Sequence variants of a minibinder against a Bacillus thymidylate kinase-like protein

The target was a thymidylate kinase-like domain-containing protein from Bacillus.

Target sequence: MLIILEGARGTGKSSVAYKLRQRLKHSTLINPTGFHEDEEEGFNKICNYYDGMFDLLHKWKAKMNGYTTILDRFFPTEMVFSSMYKGYDFHQKFKSLCKLLPTLDDNIYIFFFTASDKGILKERLKRDKIPFGKVEESVEESLKQQDTYHKCIDELKIHIDCNSERSVKLIEIDTTHMKQEEVNEFVIRHIKKE

Starting minibinder sequence: MSEEDLEEYREVLRELLAILEELKAKLRRAYAKYYGGEEIPPGENPEDYPLVDPLEIAEVRMVIKFTRDTIRHVREDMQ

The two are predicted to dock like this:
């Protein structure tokens, strides 16, 4: 099983990743990263990075039967971050990776985490040890990221639906009024017995 | 834990360790290619070398990191 966790800061996503690793036997937790490089160099680097990651995950599917891979972010995060912060265009690569996504596992979950209340985001971002004088900027930035995530995830959903990809399940979770344990149990219930 | 369960973990661990050694060898070749044909000195870990350079080195280091994280998780599950 492949579990992909997507969402902006303050949505409870990273706590779910840790909880899944603790609760699931035969699991691994992977945290893909981006690069600081921009322009053509940055684009070539990030494209090669995700190609290499897909190659690794294909090897694991073949060799690690019964294991669950938990991805704390994946290429949708790169689409979001490149569109907001980079001078290169990741969109054609994003479409290409959407096409290949169903080849990574026979059972793929994408959980998209959101939070719709600024007050709740502010409190959660304070707990994330963001410098106090920068909390308001971090809330606005998280909301902008979340809007960009919505666009990215909607495009991914169209690819899944148009190609009838039954192996890929996309689940959106508004965590605004949920305790972290409720978010964790919601995710665990969706993947159990599947 | 049953002996069957433990043997399943040992098999996965052997596969991951073999992949890790293959990736380390790939990293040594990538460094030799990009840094003028000189191999990394004996006894040095190729993972201690800089990440800021060629695409192939950055990819191989990422794949090594994920393989090591997965090995650690398998060992944790065996305890």
């Amino acid at each position: 099983m492949l579990i992909i966790l997507e969402g902006a800061r303050g949505t409870g996503k990273s706590s779910v990743a840790y909880k899944l690793r603790q609760r699931l036997k035969h699991s691994t937790l992977i945290n893909p990263t981006g690069f600081h490089e921009d322009e053509e160099e940055g684009f070539n680097k990030i494209c090669n990075y995700y190609d290499g990651m897909f190659d690794l995950l294909h090897k694991w599917k073949a060799k690690m039967n019964g294991y669950t891979t938990i991805l704390d972010r994946f290429f949708p995060t790169e689409m979001v971050f490149s569109s907001m912060y980079k001078g290169y265009d990741f969109h054609q690569k994003f479409k290409s990776l959407c096409k290949l996504l169903p080849t990574l596992d026979d059972n793929i979950y994408i959980f998209f985490f959101t939070a719709s209340d600024k007050g709740i985001l502010k409190e959660r971002l304070k707990r994330d040890k963001i410098p106090f004088g920068k909390v308001e900027e971090s809330v606005e930035e998280s909301l902008k990221q979340q809007d960009t995530y919505h666009k990215c995830i909607d495009e991914l959903k169209i690819h899944i639906d148009c190609n009838s990809e039954r192996s890929v399940k996309l689940i959106e979770i508004d965590t605004t009024h949920m305790k972290q344990e409720e978010v964790n149990e919601f995710v665990i219930r969706h993947i159990k017995k599947e | 834990m049953s002996e069957e369960d433990l043997e399943e973990y040992r098999e996965v661990l052997r596969e991951l360790l073999a992949i890790l050694e293959e990736l380390k060898a790939k990293l040594r070749r990538a460094y030799a290619k990009y840094y003028g044909g000189e191999e990394i000195p004996p006894g040095e870990n190729p993972e201690d070398y800089p990440l800021v350079d060629p695409l192939e080195i950055a990819e191989v280091r990422m794949v090594i990191k994920f393989t090591r994280d997965t090995i650690r998780h398998v060992r944790e599950d065996m305890q």

All structures and effects on binding were computed, and are plausible estimates rather than measurements.

Our model estimated that Y9L with V63Q greatly boosted binding over the starting design. Leu9 still lay against target His26 and Tyr67 but lacked tyrosine's hydrogen bond to His26. Gln63 kept valine's contacts with target Gly52 and Leu56 and added hydrogen bonds to Asp55 and the Gly52 backbone. These may have helped, although neither mutation was tested alone. Both were carried forward in the template, the best design so far.

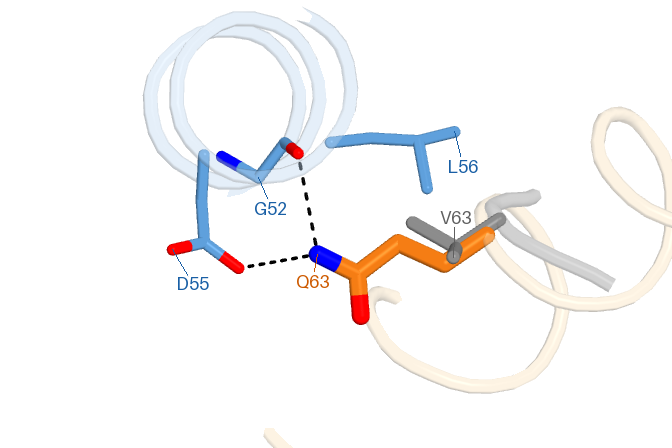
V63Q beside target Gly52, Asp55 and Leu56, with the old side chain gray, the new one orange and target residues blue. Only one of the repeated predictions is pictured each time, with dashes for its possible hydrogen bonds; the discussion ignores those that don't recur across predictions.

The Q63F, F66I design was predicted to perform on a par with the template. Ile66 lost phenylalanine's contacts with target Asn31, Pro32 and Trp60, while Phe63 traded hydrogen bonds for contact with target Tyr49 and Met53. The new ring may have compensated for the one removed, but neither mutation was kept.

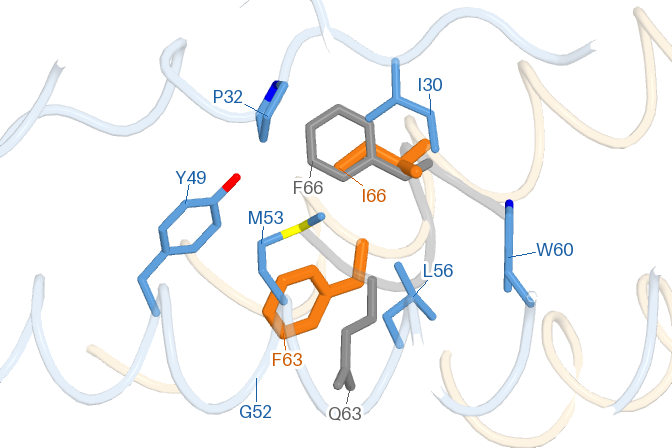
Q63F and F66I among target Ile30, Pro32, Tyr49, Met53 and Leu56.

Benchmarked against the template, the F66I, T67I design ranked far lower for predicted binding. Ile66 again fell short of target Asn31 and Pro32, and binder Gln63 lost its hydrogen bond to target Asp55. Ile67 settled against target Leu56 and Trp60, which threonine had only grazed, but this apparently offered too little in return.

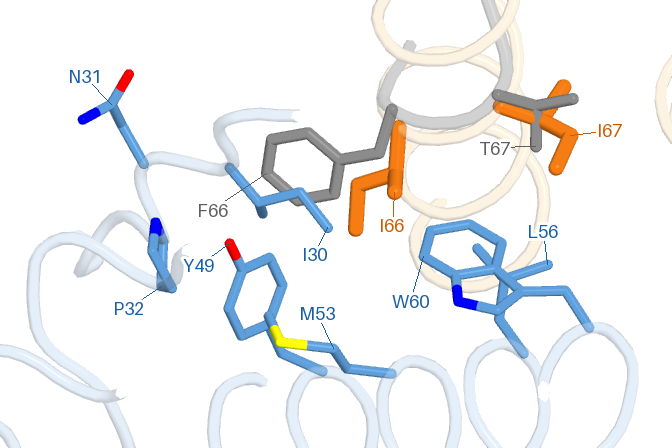
F66I and T67I near target Ile30, Asn31, Pro32, Leu56 and Trp60.

Following L9Y and H73R, predicted binding was sharply reduced. In the template, binder His73 had rested against target Arg21, Thr28 and Leu29 and formed hydrogen bonds with each. A long, positive arginine might fit poorly beside target Arg21, but the design could not be placed reliably, so this remained conjecture.

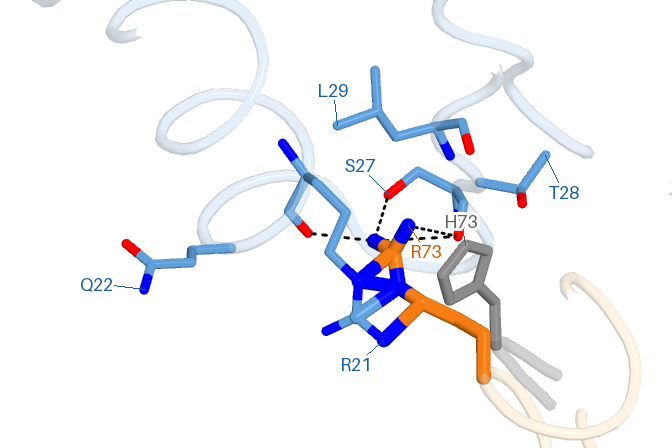
H73R beside target Arg21, Thr28 and Leu29.

The model estimated that L9Y with M62F diminished binding. Tyr9 regained its hydrogen bond to target His26. Phe62 kept methionine's contact with target Tyr49 but exchanged Gly52 and Met53 for Phe35, and binder Gln63 lost its bond to target Asp55. A flexible methionine may follow this target helix better than a rigid ring.

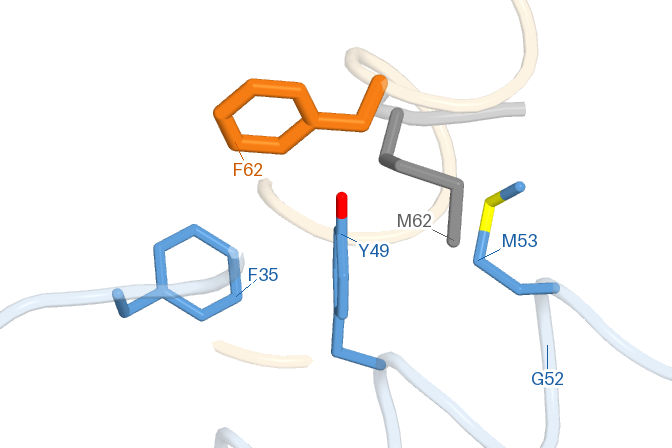
M62F among target Phe35, Tyr49, Gly52 and Met53.

The T70H, D77F design was expected to bind less well than the template. His70 remained against target Thr28, Trp60 and Met64 but lost threonine's hydrogen bond to Thr28. Phe77 touched target Ser27, giving up aspartate's salt bridge to Arg21 and hydrogen bond to Tyr67. Added bulk seemingly did not replace these polar interactions.

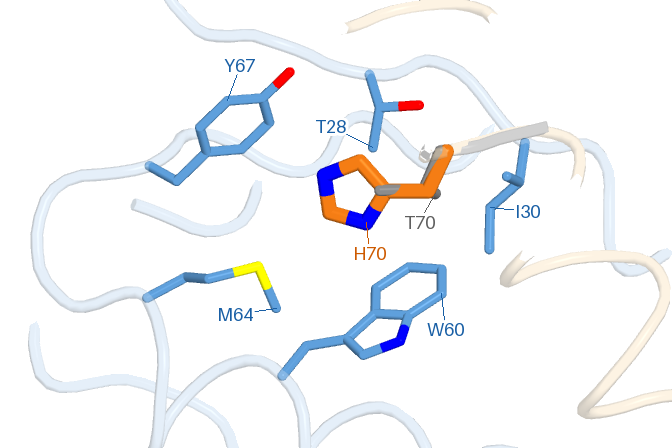
T70H beside target Thr28, Trp60, Met64 and Tyr67.

Compared with the template, T67V with H73L ranked far lower for computed binding. No dependable complex emerged, so the new contacts were unknown. Leucine could not have made the side-chain hydrogen bonds that binder His73 offered the target strand at Thr28 and Leu29, although losing the hydroxyl of binder Thr67 may also have mattered.

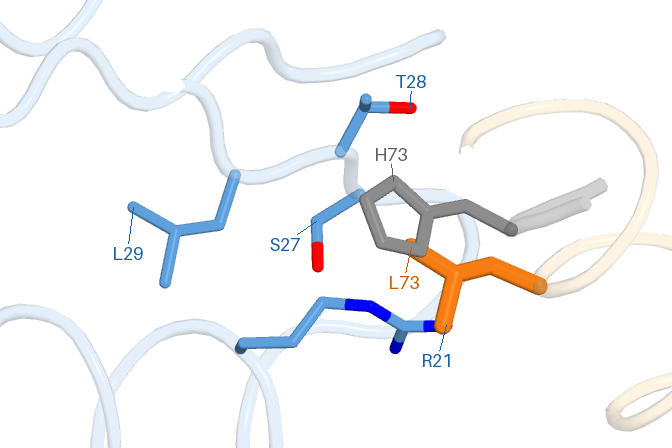
H73L near target Arg21, Thr28 and Leu29.

After Q63M and F66V, modelled binding fell steeply. Met63 reached target Tyr49 and Met53 but lacked glutamine's hydrogen bonds, and Val66 lost target Asn31, Pro32 and Trp60. Binder Met62 also withdrew from target Gly52 and Met53. With a ring at neither mutated position, this largely hydrophobic patch was perhaps poorly filled.

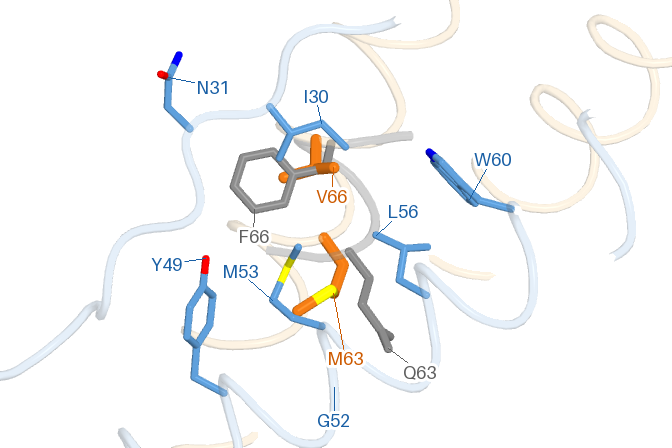
Q63M and F66V among target Ile30, Tyr49, Met53, Leu56 and Trp60.

Our model estimated that D5P with V52Y weakened binding. Binder Asp5 had formed a salt bridge with target Lys25, and binder Val52, in a loop, had touched target Lys45. Neither replacement held a consistent contact. Proline, which lacks a backbone amide hydrogen, may also have disturbed the binder's first helix.

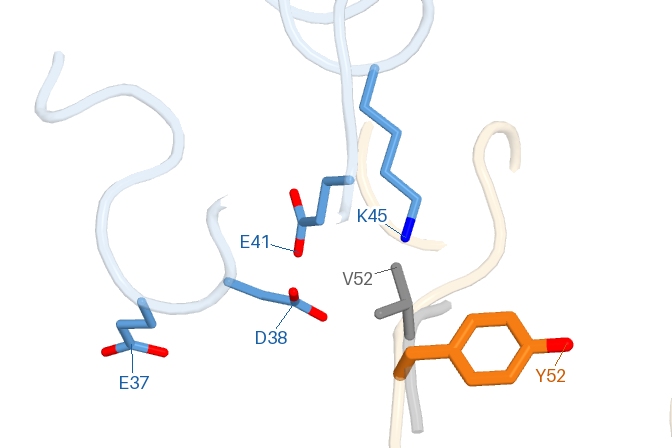
V52Y with target Glu37, Asp38, Glu41 and Lys45.

Against the target, the D69L, H73M design was predicted to match the template, which was retained. Met73 preserved the packing against target Arg21, Thr28 and Leu29 and the backbone hydrogen bond to Arg21, but lost histidine's side-chain bonds. Leu69 lay against target Ile30, which aspartate had scarcely reached, and this hydrophobic pairing may have offset the loss.

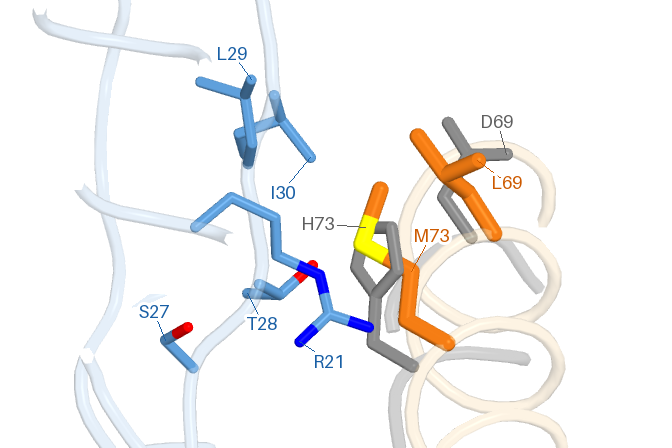
D69L and H73M along target Arg21, Thr28, Leu29 and Ile30.

Set against the template, T70M with D77E ranked far lower for predicted binding. The binder's placement was too uncertain for contacts to explain the result. Methionine lacks the hydroxyl with which binder Thr70 had bonded to target Thr28, while glutamate keeps the charge that binder Asp77 had presented to target Arg21 but extends it farther.

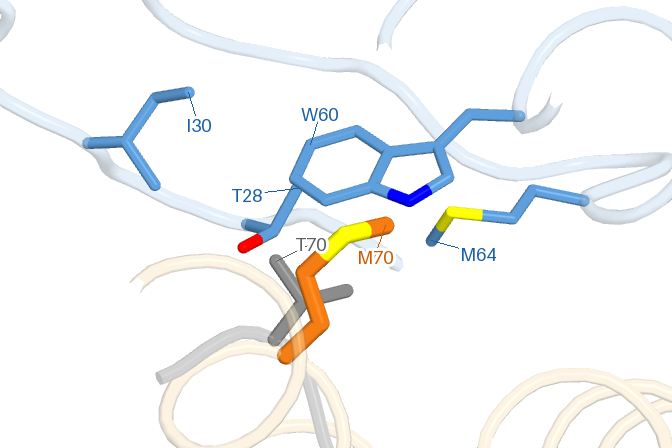
T70M laid onto the template's pose, near target Thr28, Ile30, Trp60 and Met64.

Following Q63S and H73F, computed binding was reduced. The short Ser63 only brushed target Gly52 and Leu56 and lost glutamine's hydrogen bonds. Phe73 occupied histidine's place without its side-chain bonds to target Thr28 and Leu29. Either loss could have contributed.

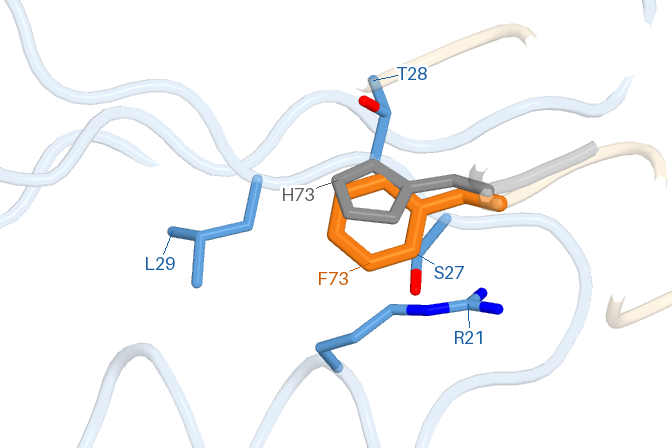
H73F against target Arg21, Thr28 and Leu29.

The model estimated that L9Y with F66G greatly diminished binding. It found no trustworthy arrangement of the two proteins. Glycine removed the ring that had covered target Ile30, Asn31, Pro32, Met53 and Trp60, probably leaving a cavity, and its flexibility may have loosened the binder's second helix.

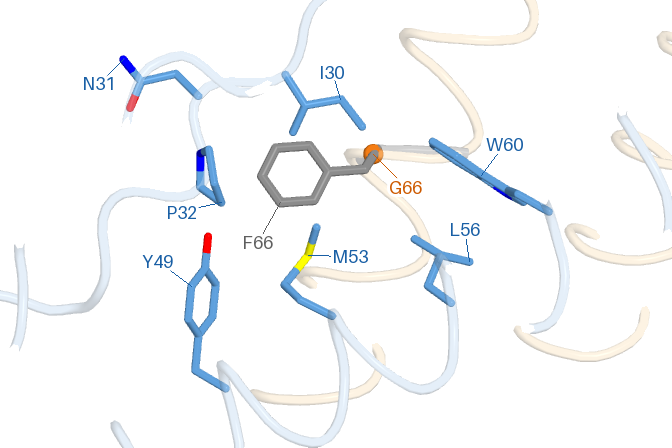
F66G among target Ile30, Asn31, Pro32, Met53 and Trp60.

The L9Y, Q63Y design was expected to perform about as well as the template and was not adopted. Tyr9 again bonded to target His26. Tyr63 replaced glutamine's hydrogen bonds with one to the backbone of target Tyr49 and added packing against Tyr49 and Met53. Binder position 63 thus appeared to accept a ring, and Tyr9 was tolerable in this combination.

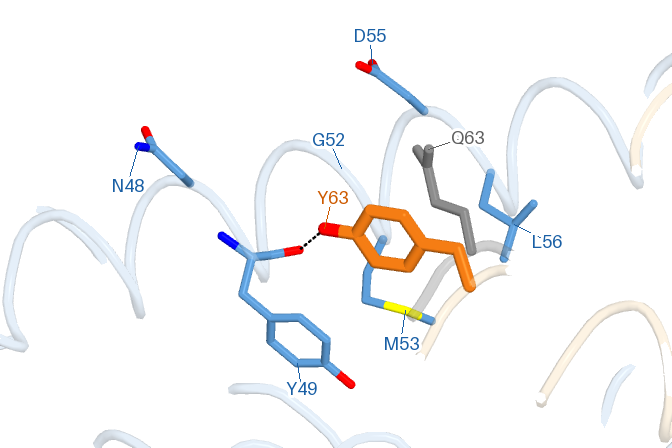
Q63Y beside target Tyr49, Gly52, Met53, Asp55 and Leu56.

Benchmarked against the template, E15D with E59K ranked about equally for predicted binding, and neither was kept. The shorter Asp15 still touched target Lys63 but lost the salt bridge. Lys59 kept contact with target Gly52 and added Asn48. The tie suggested that neither that bridge nor a negative charge at binder position 59 was essential.

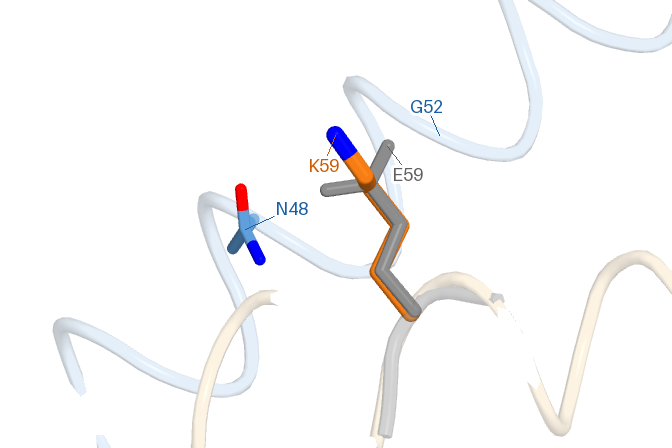
E59K near target Asn48 and Gly52.

Following E8F and D69I, predicted binding was enhanced. Glu8 had made no lasting contact, whereas Phe8 lay across target loop residues His26, Asn65, Gly66 and Tyr67. Ile69 gave target Ile30 a hydrophobic partner in place of a marginal aspartate, and binder Asp5 gained a hydrogen bond to target His26. The added packing plausibly outweighed losses elsewhere, including the salt bridge to target Lys63. Both mutations entered the template, their separate shares unknown.

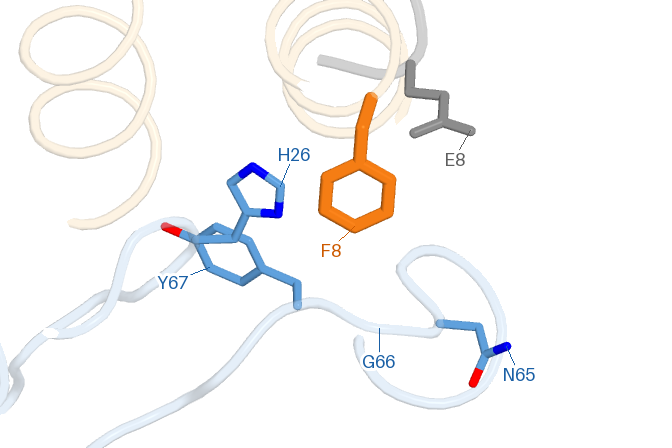
E8F beside target His26, Asn65, Gly66 and Tyr67.

Our model estimated that L23M with M62R greatly weakened binding relative to the new template. Binder position 23 stayed at the fringe of target Leu56. Arg62, like Phe62 earlier, left target Gly52 and Met53 for Phe35 while keeping Tyr49, and binder Gln63 lost its bond to target Asp55. A charged side chain probably suited this mostly nonpolar site poorly.

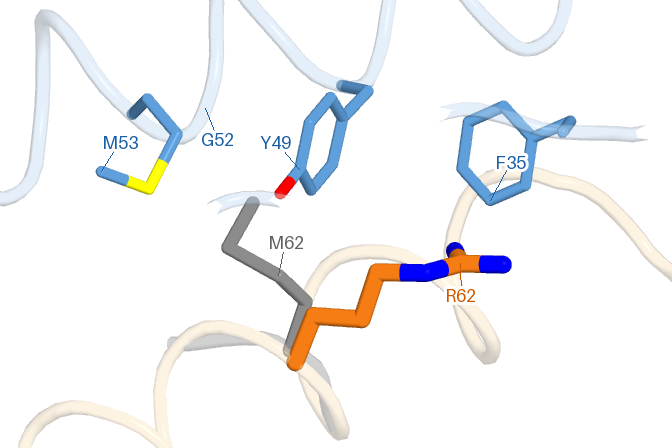
M62R among target Phe35, Tyr49, Gly52 and Met53.

The F8E, F66I design was predicted to perform worse than the template. Glu8 gave up the ring's contacts with the target loops, and Ile66 exchanged target Asn31 and Pro32 for Leu56 and Trp60. The salt bridge from binder Glu15 to target Lys63 returned but apparently could not make up for removing both rings.

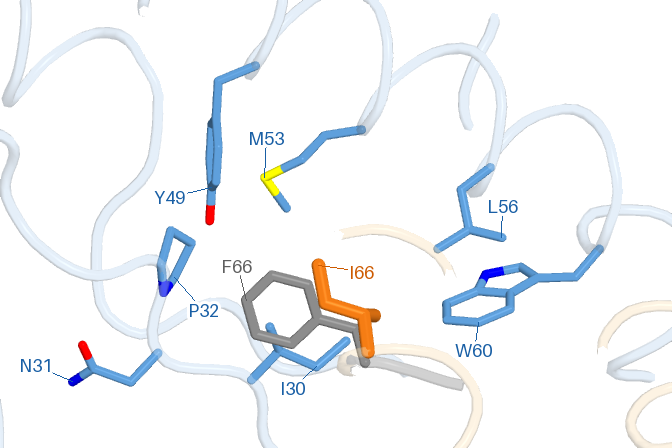
F66I near target Ile30, Asn31, Pro32, Leu56 and Trp60.

The best design overall carried E8F, Y9L, V63Q and D69I. It ranked far above the starting design for predicted binding, and its interface was modelled with confidence.

Best design sequence: MSEEDLEFLREVLRELLAILEELKAKLRRAYAKYYGGEEIPPGENPEDYPLVDPLEIAEVRMQIKFTRITIRHVREDMQ

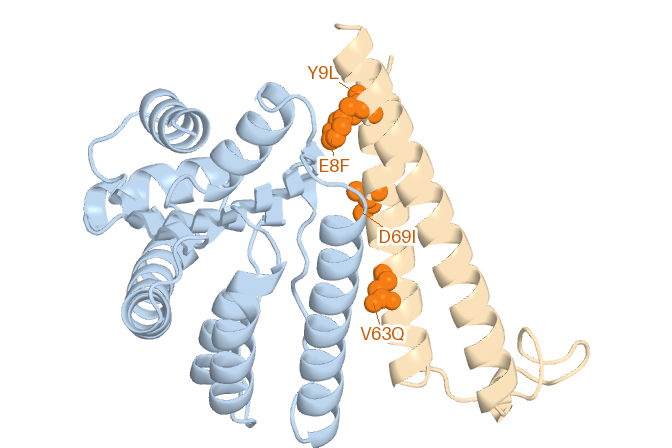
The whole final complex, with the target pale blue, the binder pale orange and side chains that differ from the start as orange spheres.

Taken together, the predictions favored a binder whose second helix covered target Ile30, Tyr49, Gly52, Met53 and Leu56, although the pairing of mutations left each preference an inference. The favored binder residues were a flexible, nonpolar Met62, an aromatic Phe66, an aliphatic residue at 69 and a hydrogen-bonding Gln63, where rings were also tolerated. Farther along, binder Thr70 and His73 supplied hydrogen bonds to target Thr28, and binder Glu76 and Asp77 paired with target Arg21. On the binder's first helix, the predictions favored Phe8, with Leu9, Val12 and Leu16, against the target surface around His26, Met64 and Tyr67, and binder Asp5 opposite target Lys25.

The predictions disfavored designs that shrank binder Phe66, placed a ring or a positive charge at 62, replaced Thr70 and Asp77, or combined Pro5 with Tyr52. Replacing binder His73 was also generally disfavored. Designs that lost Phe66 or His73 drew level only when accompanied by new hydrophobic contact nearby, from Phe63 or Leu69 respectively.